Mutating an antibody Fv against LSm1

A phenylalanine, flanked by isoleucine and valine, lay at the heart of the modelled site on the U6 snRNA-associated Sm-like protein LSm1. The binder was an antibody Fv. All structures and binding changes described here were computed, and none was measured.

Target sequence: MNYMPGTASLIEDIDKKHLVLLRDGRTLIGFLRSIDQFANLVLHQTVERIHVGKKYGDIPRGIFVVRGENVVLLGEIVSENC

Starting design: VH: QVQLQESGPGLVKPSETLSLTCTVSGGPVLSIDYAWGWIRQPPGKGLEWIGSIFINDVTNYNPSLKSRVTISVDTSKNQFSLKMNSMTAADTAVYYCARELLYDYDGGALSSSGILDYWGQGTLVTVSS VL: QSALTQPPSVSGAPGQRVAISCTGSSANINPDNYVHWYQQLPRTAPKLLIYGNSKRASGVPDRFSGSQSGTSASLVITGLQPEDEADYFCQSNDIREDTAVFGTGTKVTVL

Predicted complex (target, then binder):
């Protein structure tokens, strides 16, 4: 019995905007271009969101490759307000 | 230690497809830490980025070339390739393959950096009838 | 597609200092979008010289230095040597297009 829970459910999310919380606490927001069987991600048009208290700023970063073992949370952003 | 070597025809007829291959030695082409790119330089002119390929076959192309370009990876041969359709005289150039070192942000996030740390020696492609 | 602007040529005598500018838009060059530099000796492939605005690649002498301010970057060669005669290219990403962009190139001549 070989399956990849969580990653299999994300295939339909390709080219949709996502929030990624990393193990080190950093937040990425970008368009999901791929996810593999180890949950490694490739994001496009990605910003790093920096929080300072109740405010935030976004740093444009471009294309990101994220190692699956460092993803704490991956969620689709359905509205423009995060 | 890593070495890249371009191979392919030096002469291409107008309207035909260029096909080049870059052979990587001293390290695997399948690596999360790197992307693989193609760059060209018309004789006596500057450098133009053609495109790059990341893990999972994710590609990113120069918009001015995107409709004609395909970059792919063959992990069994440790190679990546460029195909460019509809060649014209304006496409005569030295073609380079290169490795892009992704920018490591610690914690397993790596961004496109543009850092091309190893280059092939280049191969001249002439488009002539 | 835009290119980063560099002077076509600069020259200096051995031992002198030369500087090469690289200018782009705020989408190409800004504090969060780094500039890299390549040296291309005659009839050879480019070689990475400086990355991340100011970091020297392995084996690059410390007479090569880089910096970035505003929408411009600079490569400085001190103690100019005859072997430094080459073409130099800057390069960054275009944040809006998510593309790599090279400078127009500068020929350094050692007098």
């Amino acid at each position: 019995m070989n399956y990849m829970p969580g990653t299999a459910s994300l295939i339909e999310d390709i080219d949709k905007k996502h929030l990624v919380l990393l193990r080190d606490g950093r937040t990425l927001i970008g368009f999901l271009r791929s996810i593999d069987q180890f949950a490694n991600l490739v994001l496009h048009q990605t910003v790093e969101r920096i929080h300072v208290g109740k405010k935030y700023g976004d740093i444009p970063r471009g294309i990101f490759v994220v190692r699956g073992e460092n993803v704490v949370l991956l969620g689709e952003i359905v509205s423009e307000n995060c | 230690q890593v070495q890249l070597q371009e191979s392919g025809p030096g002469l291409v007829k107008p309207s035909e497809t260029l096909s080049l291959t870059c052979t990587v030695s001293g390290g695997p082409v399948l690596s999360i830490d790197y992307a693989w790119g193609w760059i060209r330089q018309p004789p006596g002119k500057g450098l133009e980025w053609i495109g790059s390929i990341f893990i999972n076959d994710v590609t990113n192309y120069n918009p001015s070339l995107k409709s004609r370009v395909t970059i792919s990876v063959d992990t069994s041969k440790n190679q990546f390739s460029l195909k460019m359709n509809s060649m014209t005289a304006a496409d005569t150039a030295v073609y380079y393959c290169a490795r892009e070192l992704l920018y490591d942000y610690d914690g397993g996030a790596l961004s496109s950096s543009g850092i091309l740390d190893y280059w092939g020696q280049g191969t001249l492609v002439t488009v002539s009838s | 597609q835009s290119a980063l602007t560099q002077p076509p040529s600069v020259s200096g005598a051995p031992g002198q200092r030369v500087a090469i500018s690289c200018t782009g838009s705020s989408a190409n060059i800004n504090p969060d979008n780094y500039v890299h530099w390549y040296q291309q000796l005659p009839r050879t492939a480019p070689k990475l010289l400086i990355y991340g605005n100011s970091k020297r690649a392995s084996g690059v002498p410390d007479r090569f230095s880089g910096s970035q301010s505003g929408t411009s970057a600079s490569l400085v060669i001190t103690g100019l040597q005859p072997e430094d005669e080459a073409d130099y290219f800057c390069q960054s990403n275009d944040i809006r297009e998510d593309t790599a962009v090279f400078g127009t190139g500068t020929k350094v001549t050692v007098l």

Binder residues are marked HC (heavy chain) or LC (light chain) and numbered sequentially along each chain; unmarked residues belong to the target. At the start, CDR-H3 ran past that phenylalanine, F64, making backbone hydrogen bonds with I63, V65 and R67. Each design was made from, and compared with, the best so far, called the parent sequence.

Design 1 combined HC I32V in CDR-H1 and HC I55V in CDR-H2. The first isoleucine had touched N40, V65 and R67, and the second V42 and V65. The variant was predicted to bind less tightly than the parent sequence and was dropped. HC V32 lost N40 and HC V55 lost V42. Valine is one carbon smaller than isoleucine, so the pair probably covered the surface around V65 less completely.

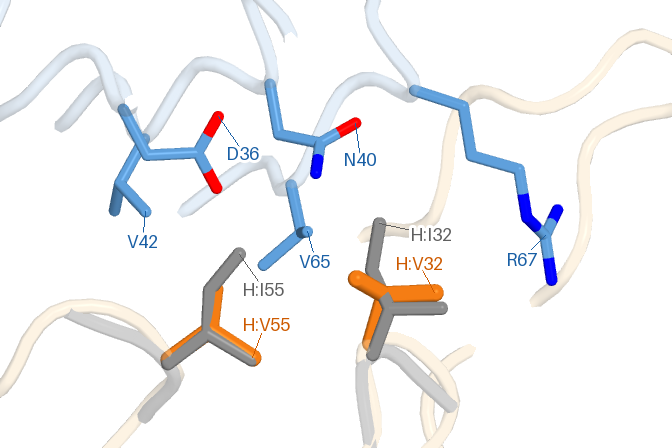
HC I32V and HC I55V near D36, N40, V42, V65 and R67, with old side chains gray, new ones orange and target residues blue. Dashes in these pictures mark polar contacts in a single prediction; the text follows the consensus of the predictions, so the two can differ.

Design 2 carried HC V58L, HC G107L and LC D98N. HC V58 had rested against R33 and V42, the HC G107 backbone had bonded to N70, and LC D98 had met G62 and I63. Summary for these mutations: a large predicted setback. Both leucines kept the old contacts and HC L107 added D24, while LC N98 lost G62 and HC N56 eased away from S34. Replacing a flexible glycine may have strained CDR-H3, but the contacts did not explain so large a drop.

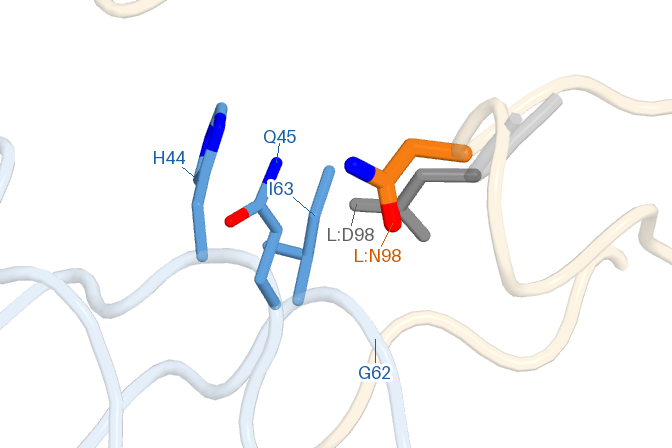
LC D98N beside target H44, Q45, G62 and I63.

Design 3 introduced HC D33E, HC G108V and LC I95L. HC D33 had formed a salt bridge with R67, HC G108 had bonded to that arginine's backbone, and LC I95 in CDR-L3 had touched P60. With these mutations, the Fv was predicted to be a better binder, and it became the parent sequence. HC V108 lay against L22, D24 and N70, with a backbone hydrogen bond to N70, and LC L95 spread across P60, R61 and G62. HC E33 only grazed R67, but HC D106 gained a salt bridge with R26. Burying more nonpolar surface plausibly helped, though no single mutation could be credited.

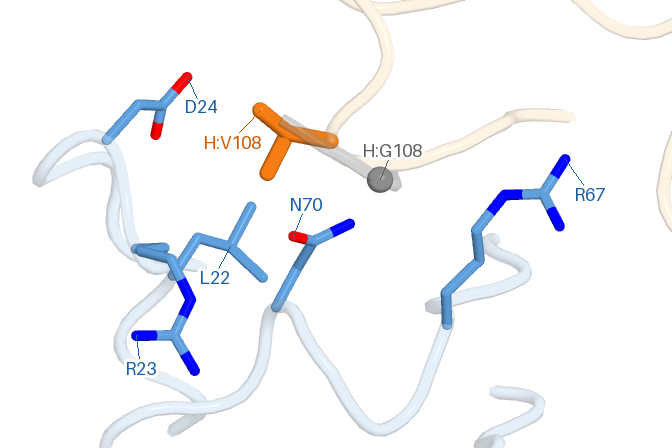
HC G108V among target L22, R23, D24, R67 and N70.

Design 4 made HC I55A, HC V108S and LC L95A, changing the side chains that had covered V42 and V65, the patch around L22, and P60 through G62, respectively. The modelled complex bound far less tightly than that of the parent sequence. HC A55 and HC S108 hardly reached the target, and LC A95 kept only P60. Shrinking these hydrophobic side chains together probably left too little surface buried.

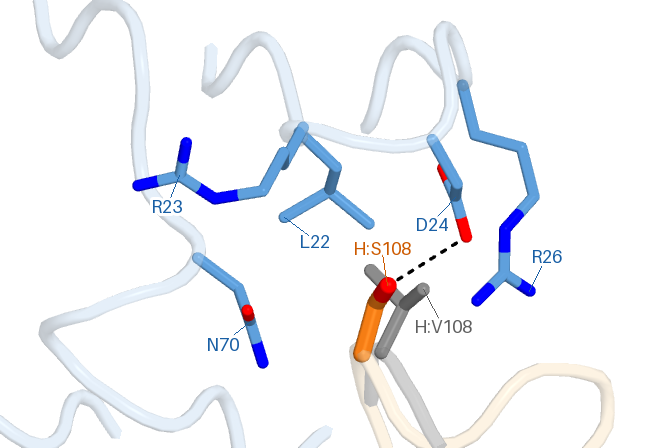
HC V108S with target L22, R23, D24, R26 and N70.

Design 5 combined HC L102R, HC D106N and LC L95M. HC L102 had only brushed V65, HC D106 had paired with R26, and LC L95 had covered P60 through G62. Summary for this set: a large computed setback. The variant could not be placed reliably on the target, so its contacts were unknown. Removing an acid and adding an arginine may have suited this arginine-rich site poorly.

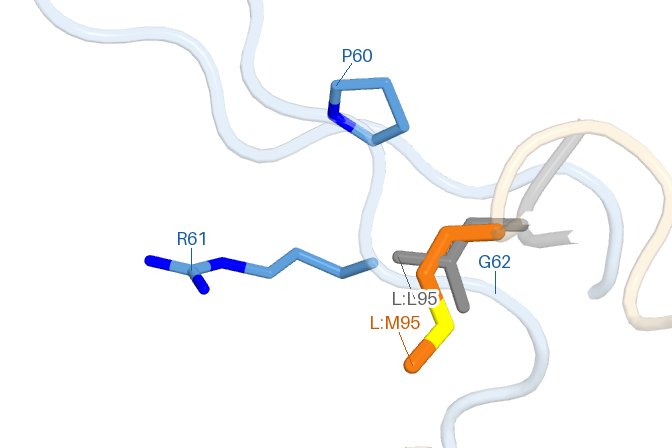
LC L95M with target P60, R61 and G62.

Design 6 paired HC N56D with HC D106R. HC N56 in CDR-H2 had hydrogen-bonded to S34 and touched D36, and HC D106 in CDR-H3 had held the salt bridge to R26. The prediction for this pair: likely a poorer binder than the parent sequence. HC D56 lost the hydrogen bond and the D36 contact. HC R106 found a salt bridge with D24 but sat close to R26, and HC G107 lost its bond to N70. Each mutation brought a like charge toward a former partner, which may have outweighed the new pairing.

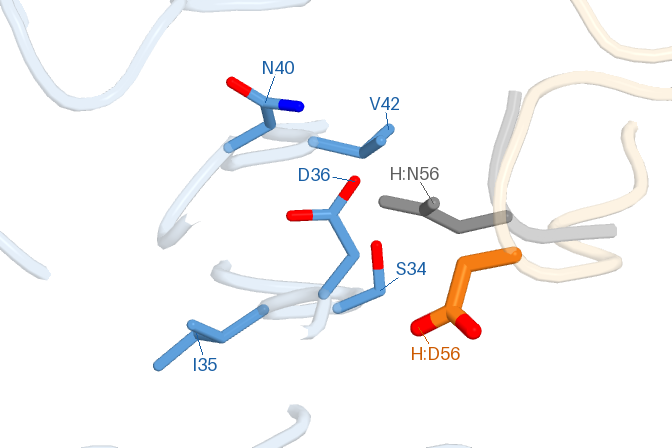
HC N56D near target S34, I35, D36, N40 and V42.

Design 7 carried HC I55V and LC D98G. The isoleucine had contacted V42 and V65, while the aspartate had bonded to the Q45 backbone and touched G62 and I63. The variant was expected to bind less tightly than the parent sequence. Both new residues made only glancing contact, and HC V108 slipped off L22. The shorter side chains probably fell short of the target, in line with the earlier designs that trimmed HC I55.

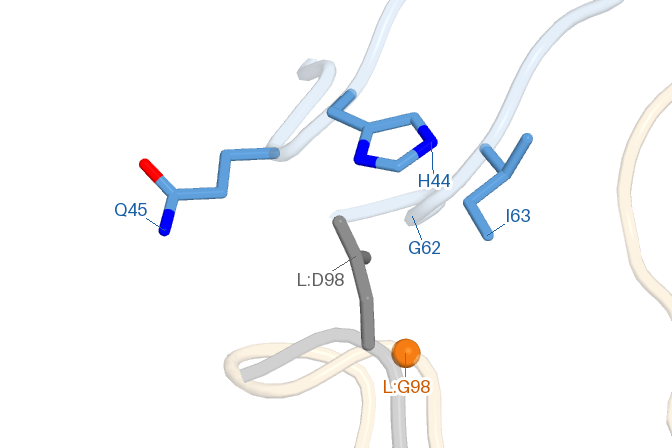
LC D98G beside target H44, Q45, G62 and I63.

Design 8 introduced HC I32L and HC L110Y. In the parent sequence, HC I32 had touched V65 and R67, and HC L110 in CDR-H3 had held V65 through a backbone hydrogen bond alone. Summary for the pair: a predicted improvement, and both were carried forward. HC Y110 kept the backbone bond and also lay against R67 and hydrogen-bonded to it, while HC L32 reached N40. Tyrosine offers arginine both a flat ring and a polar hydroxyl, a plausible source of the gain, although the leucine may have shared in it.

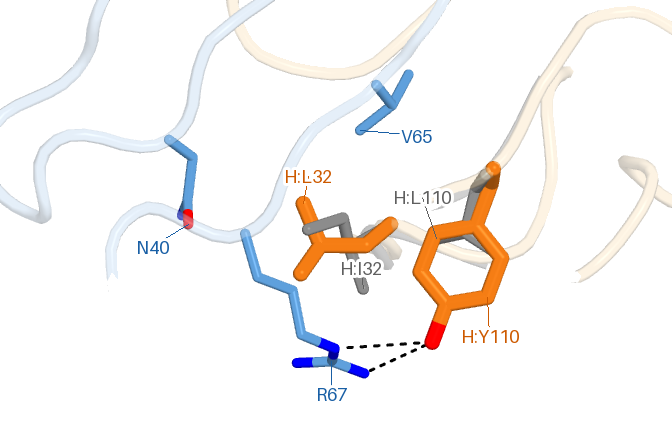
HC L110Y and HC I32L around target N40, V65 and R67.

Design 9 made HC Y105R, HC S112Q and LC D98S. HC Y105 had leaned on R26, R61 and F64, HC S112 had bonded to the I63 backbone, and LC D98 had engaged Q45 and I63. With these mutations, the binder was computed to be about on par with the parent sequence, which was retained. HC R105 gave up R61 and F64 for a salt bridge with D24, close to the like charge of R26. HC Q112 preserved the bonds to I63. LC S98 lost Q45, while LC L95 gained a backbone bond with G62. Gains and losses apparently cancelled.

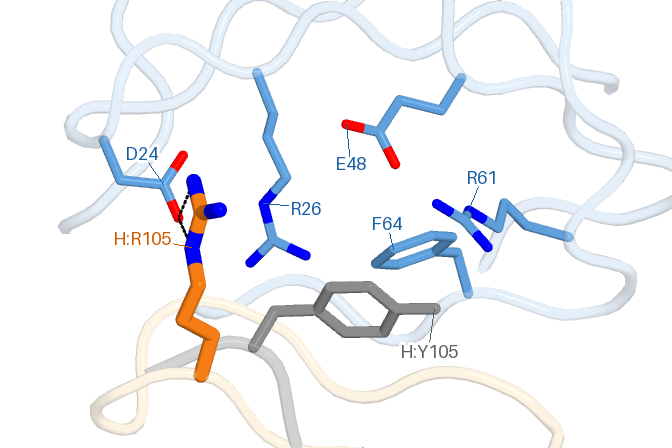
HC Y105R among target D24, R26, E48, R61 and F64.

Design 10 combined HC F54I with HC Y105R. HC F54 in CDR-H2 had rested on I63, and the tyrosine on R26, R61 and F64. This variant was predicted to bind far less tightly than the parent sequence. HC R105 behaved as before, but HC I54 touched V42 instead of I63, HC N60 also left I63, and HC Y110 lost its hydrogen bond to R67. Since the arginine had been tolerated in design 9, losing the ring of HC F54 was the likelier cause, though that change was not tested alone.

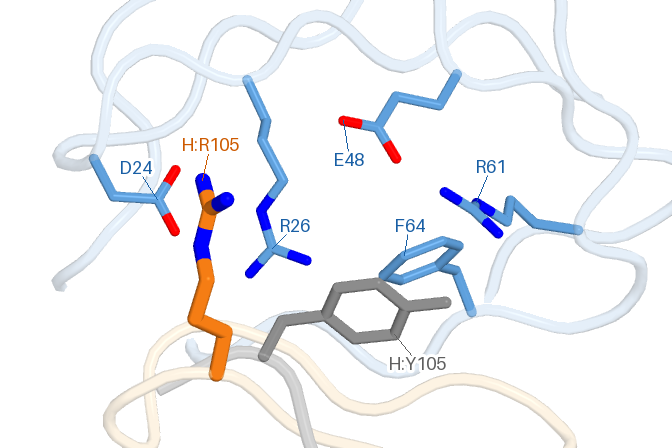
HC Y105R in design 10, with target D24, R26, E48, R61 and F64.

Design 11 carried HC F54N, HC I55Y and HC A109I. HC F54 had contacted I63, HC I55 had covered V42 and V65, and HC A109 had sat against F64 and V66. Summary for this combination: a large predicted setback. No dependable bound arrangement emerged, leaving no contacts to interpret. Possible causes included putting a polar residue over I63 and crowding the strand at F64 with a branched side chain.

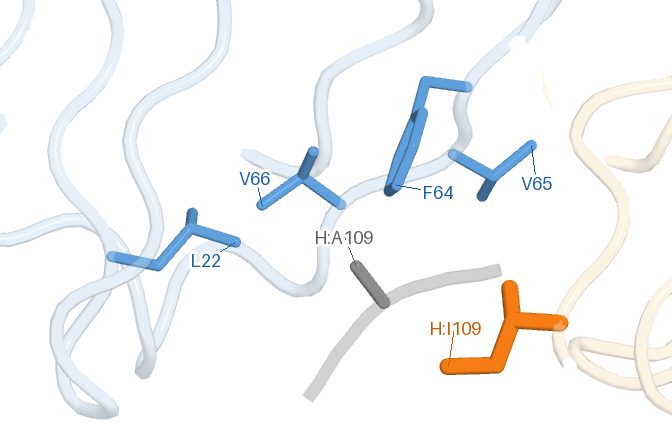
HC A109I, laid onto the pose of the parent sequence, with target L22, F64, V65 and V66.

Design 12 paired HC I55Y with HC V108M. The isoleucine had touched V42 and V65, and the valine L22, D24 and N70. The prediction for these mutations: likely a better binder, and this became the parent sequence. HC Y55 gave up V42 but kept V65 and hydrogen-bonded to D36 and N40. HC M108 traded L22 for R23 while keeping the backbone bonds to R67 and N70. The longer side chains seemed to reach the polar rim of the site, though their contributions could not be separated. The result also suggested that HC I55Y alone had not caused the drop in design 11.

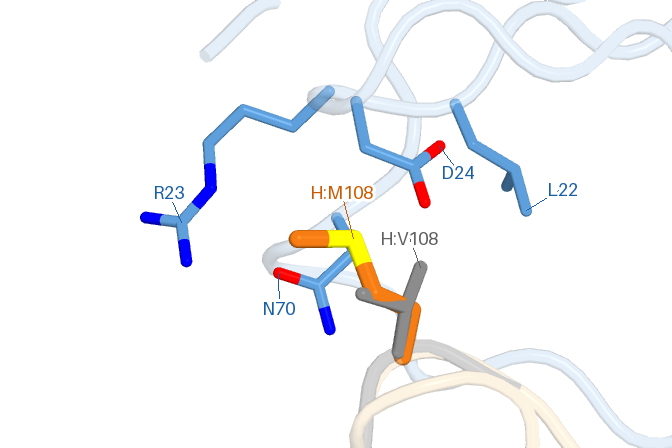
HC V108M against target L22, R23, D24 and N70.

Design 13 made HC L32I, HC N60I and HC S111P. HC L32 had met N40, V65 and R67, HC N60 had touched I63, and HC S111 had touched F64. The modelled variant bound less tightly than the parent sequence. Each new residue kept the same partners, but HC Y105 lost its close fit with R61 and HC S112 lost a hydrogen bond to the I63 backbone. Proline restricts the backbone and may have disturbed its CDR-H3 neighbours.

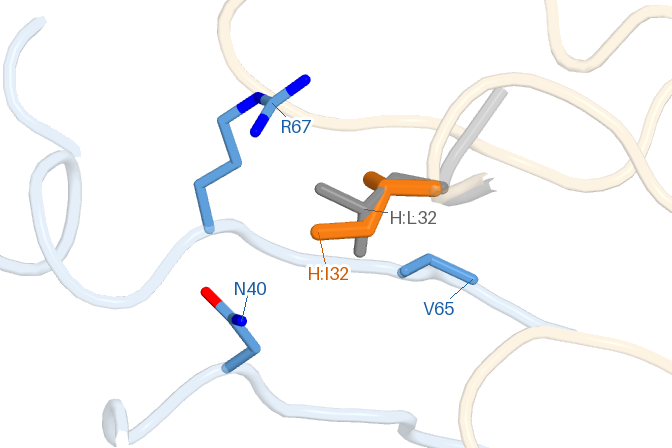
HC L32I near target N40, V65 and R67.

Design 14 combined HC Y55L, HC G107K and HC Y110G. HC Y55 had hydrogen-bonded to D36 and N40, while both the HC G107 backbone and HC Y110 had bonded to R67. Summary for these changes: a large computed setback. HC L55 touched N40 and V65 without hydrogen bonds, the HC K107 backbone bonded to N70 instead, and HC G110 kept only its backbone bond to V65. HC E33 also lost the salt bridge it had by then formed with R67. Stripping partners from R67, D36 and N40 together was the probable cause.

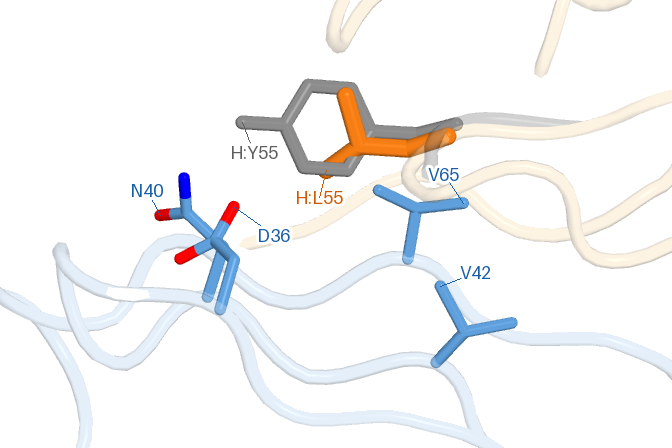
HC Y55L with target D36, N40, V42 and V65.

Design 15 introduced HC N56G and HC A109G. The asparagine had hydrogen-bonded to S34, and the alanine had contacted F64 and V66. With these glycines, the binder was predicted to be on par with the parent sequence, and neither was kept. Both only skimmed the target, but HC M108 gained L22 and HC S111 gained R61. Either the old side chains contributed little or small adjustments in CDR-H3 compensated.

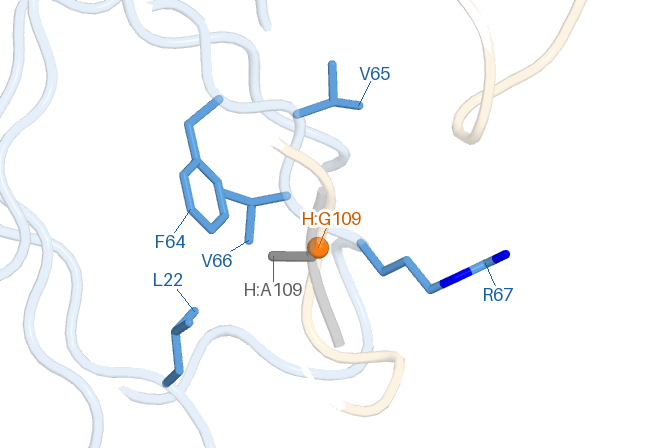
HC A109G beside target L22, F64, V65, V66 and R67.

Design 16 carried HC N60L and LC D32A. HC N60 had touched I63, and LC D32 in CDR-L1 had touched I59. The variant was expected to bind about as tightly as the parent sequence, which stayed in place. HC L60 remained on I63, LC A32 scarcely reached I59, and LC D98 drew away from G62 and I63. These light-chain contacts probably mattered little, unless the leucine offset their loss.

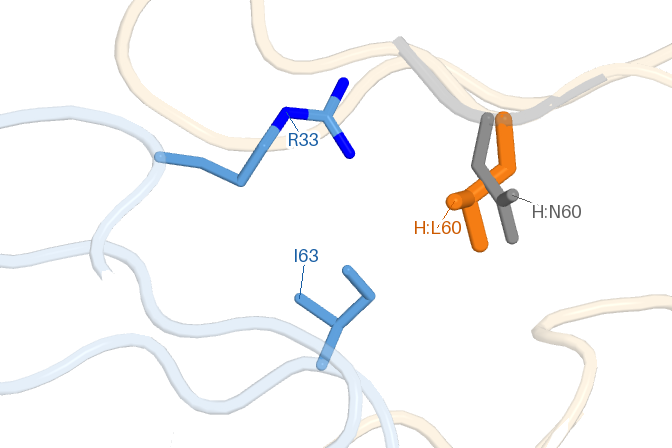
HC N60L near target R33 and I63.

The best overall was design 12, with a confidently modelled interface and predicted binding far better than at the start. It carried HC I32L, HC D33E, HC I55Y, HC G108M, HC L110Y and LC I95L.

Final design: VH: QVQLQESGPGLVKPSETLSLTCTVSGGPVLSLEYAWGWIRQPPGKGLEWIGSIFYNDVTNYNPSLKSRVTISVDTSKNQFSLKMNSMTAADTAVYYCARELLYDYDGMAYSSSGILDYWGQGTLVTVSS VL: QSALTQPPSVSGAPGQRVAISCTGSSANINPDNYVHWYQQLPRTAPKLLIYGNSKRASGVPDRFSGSQSGTSASLVITGLQPEDEADYFCQSNDLREDTAVFGTGTKVTVL

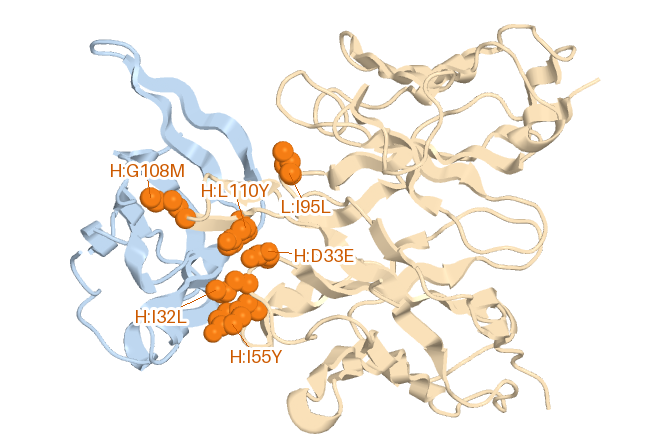
The whole final complex, with the target pale blue, the binder pale orange and side chains that differ from the start as orange spheres.

The predictions favored a binder whose CDR-H3 backbone paired with I63, V65 and R67 through HC positions 112, 110 and 108, with substantial side chains around that core. Because mutations always came in groups, the preference at each position remained an inference. The favored set was a phenylalanine at HC 54 over I63, a tyrosine at HC 55 reaching D36 and N40, and a tyrosine at HC 110 against R67, supported by leucine at HC 32 and an acid at HC 33. It also included methionine or valine at HC 108, an aspartate at HC 106 facing R26, and a leucine at LC 95 along P60 and R61.

HC 56, 60, 105, 109 and 112 and LC 32 and 98 each accepted a substitution in a design with little predicted change. The predictions disfavored designs that shrank HC 55, removed the ring at HC 54 or HC 110, replaced the glycine at HC 107 or the acid at HC 106, or put a proline at HC 111 in the stretch that paired with the target's strand.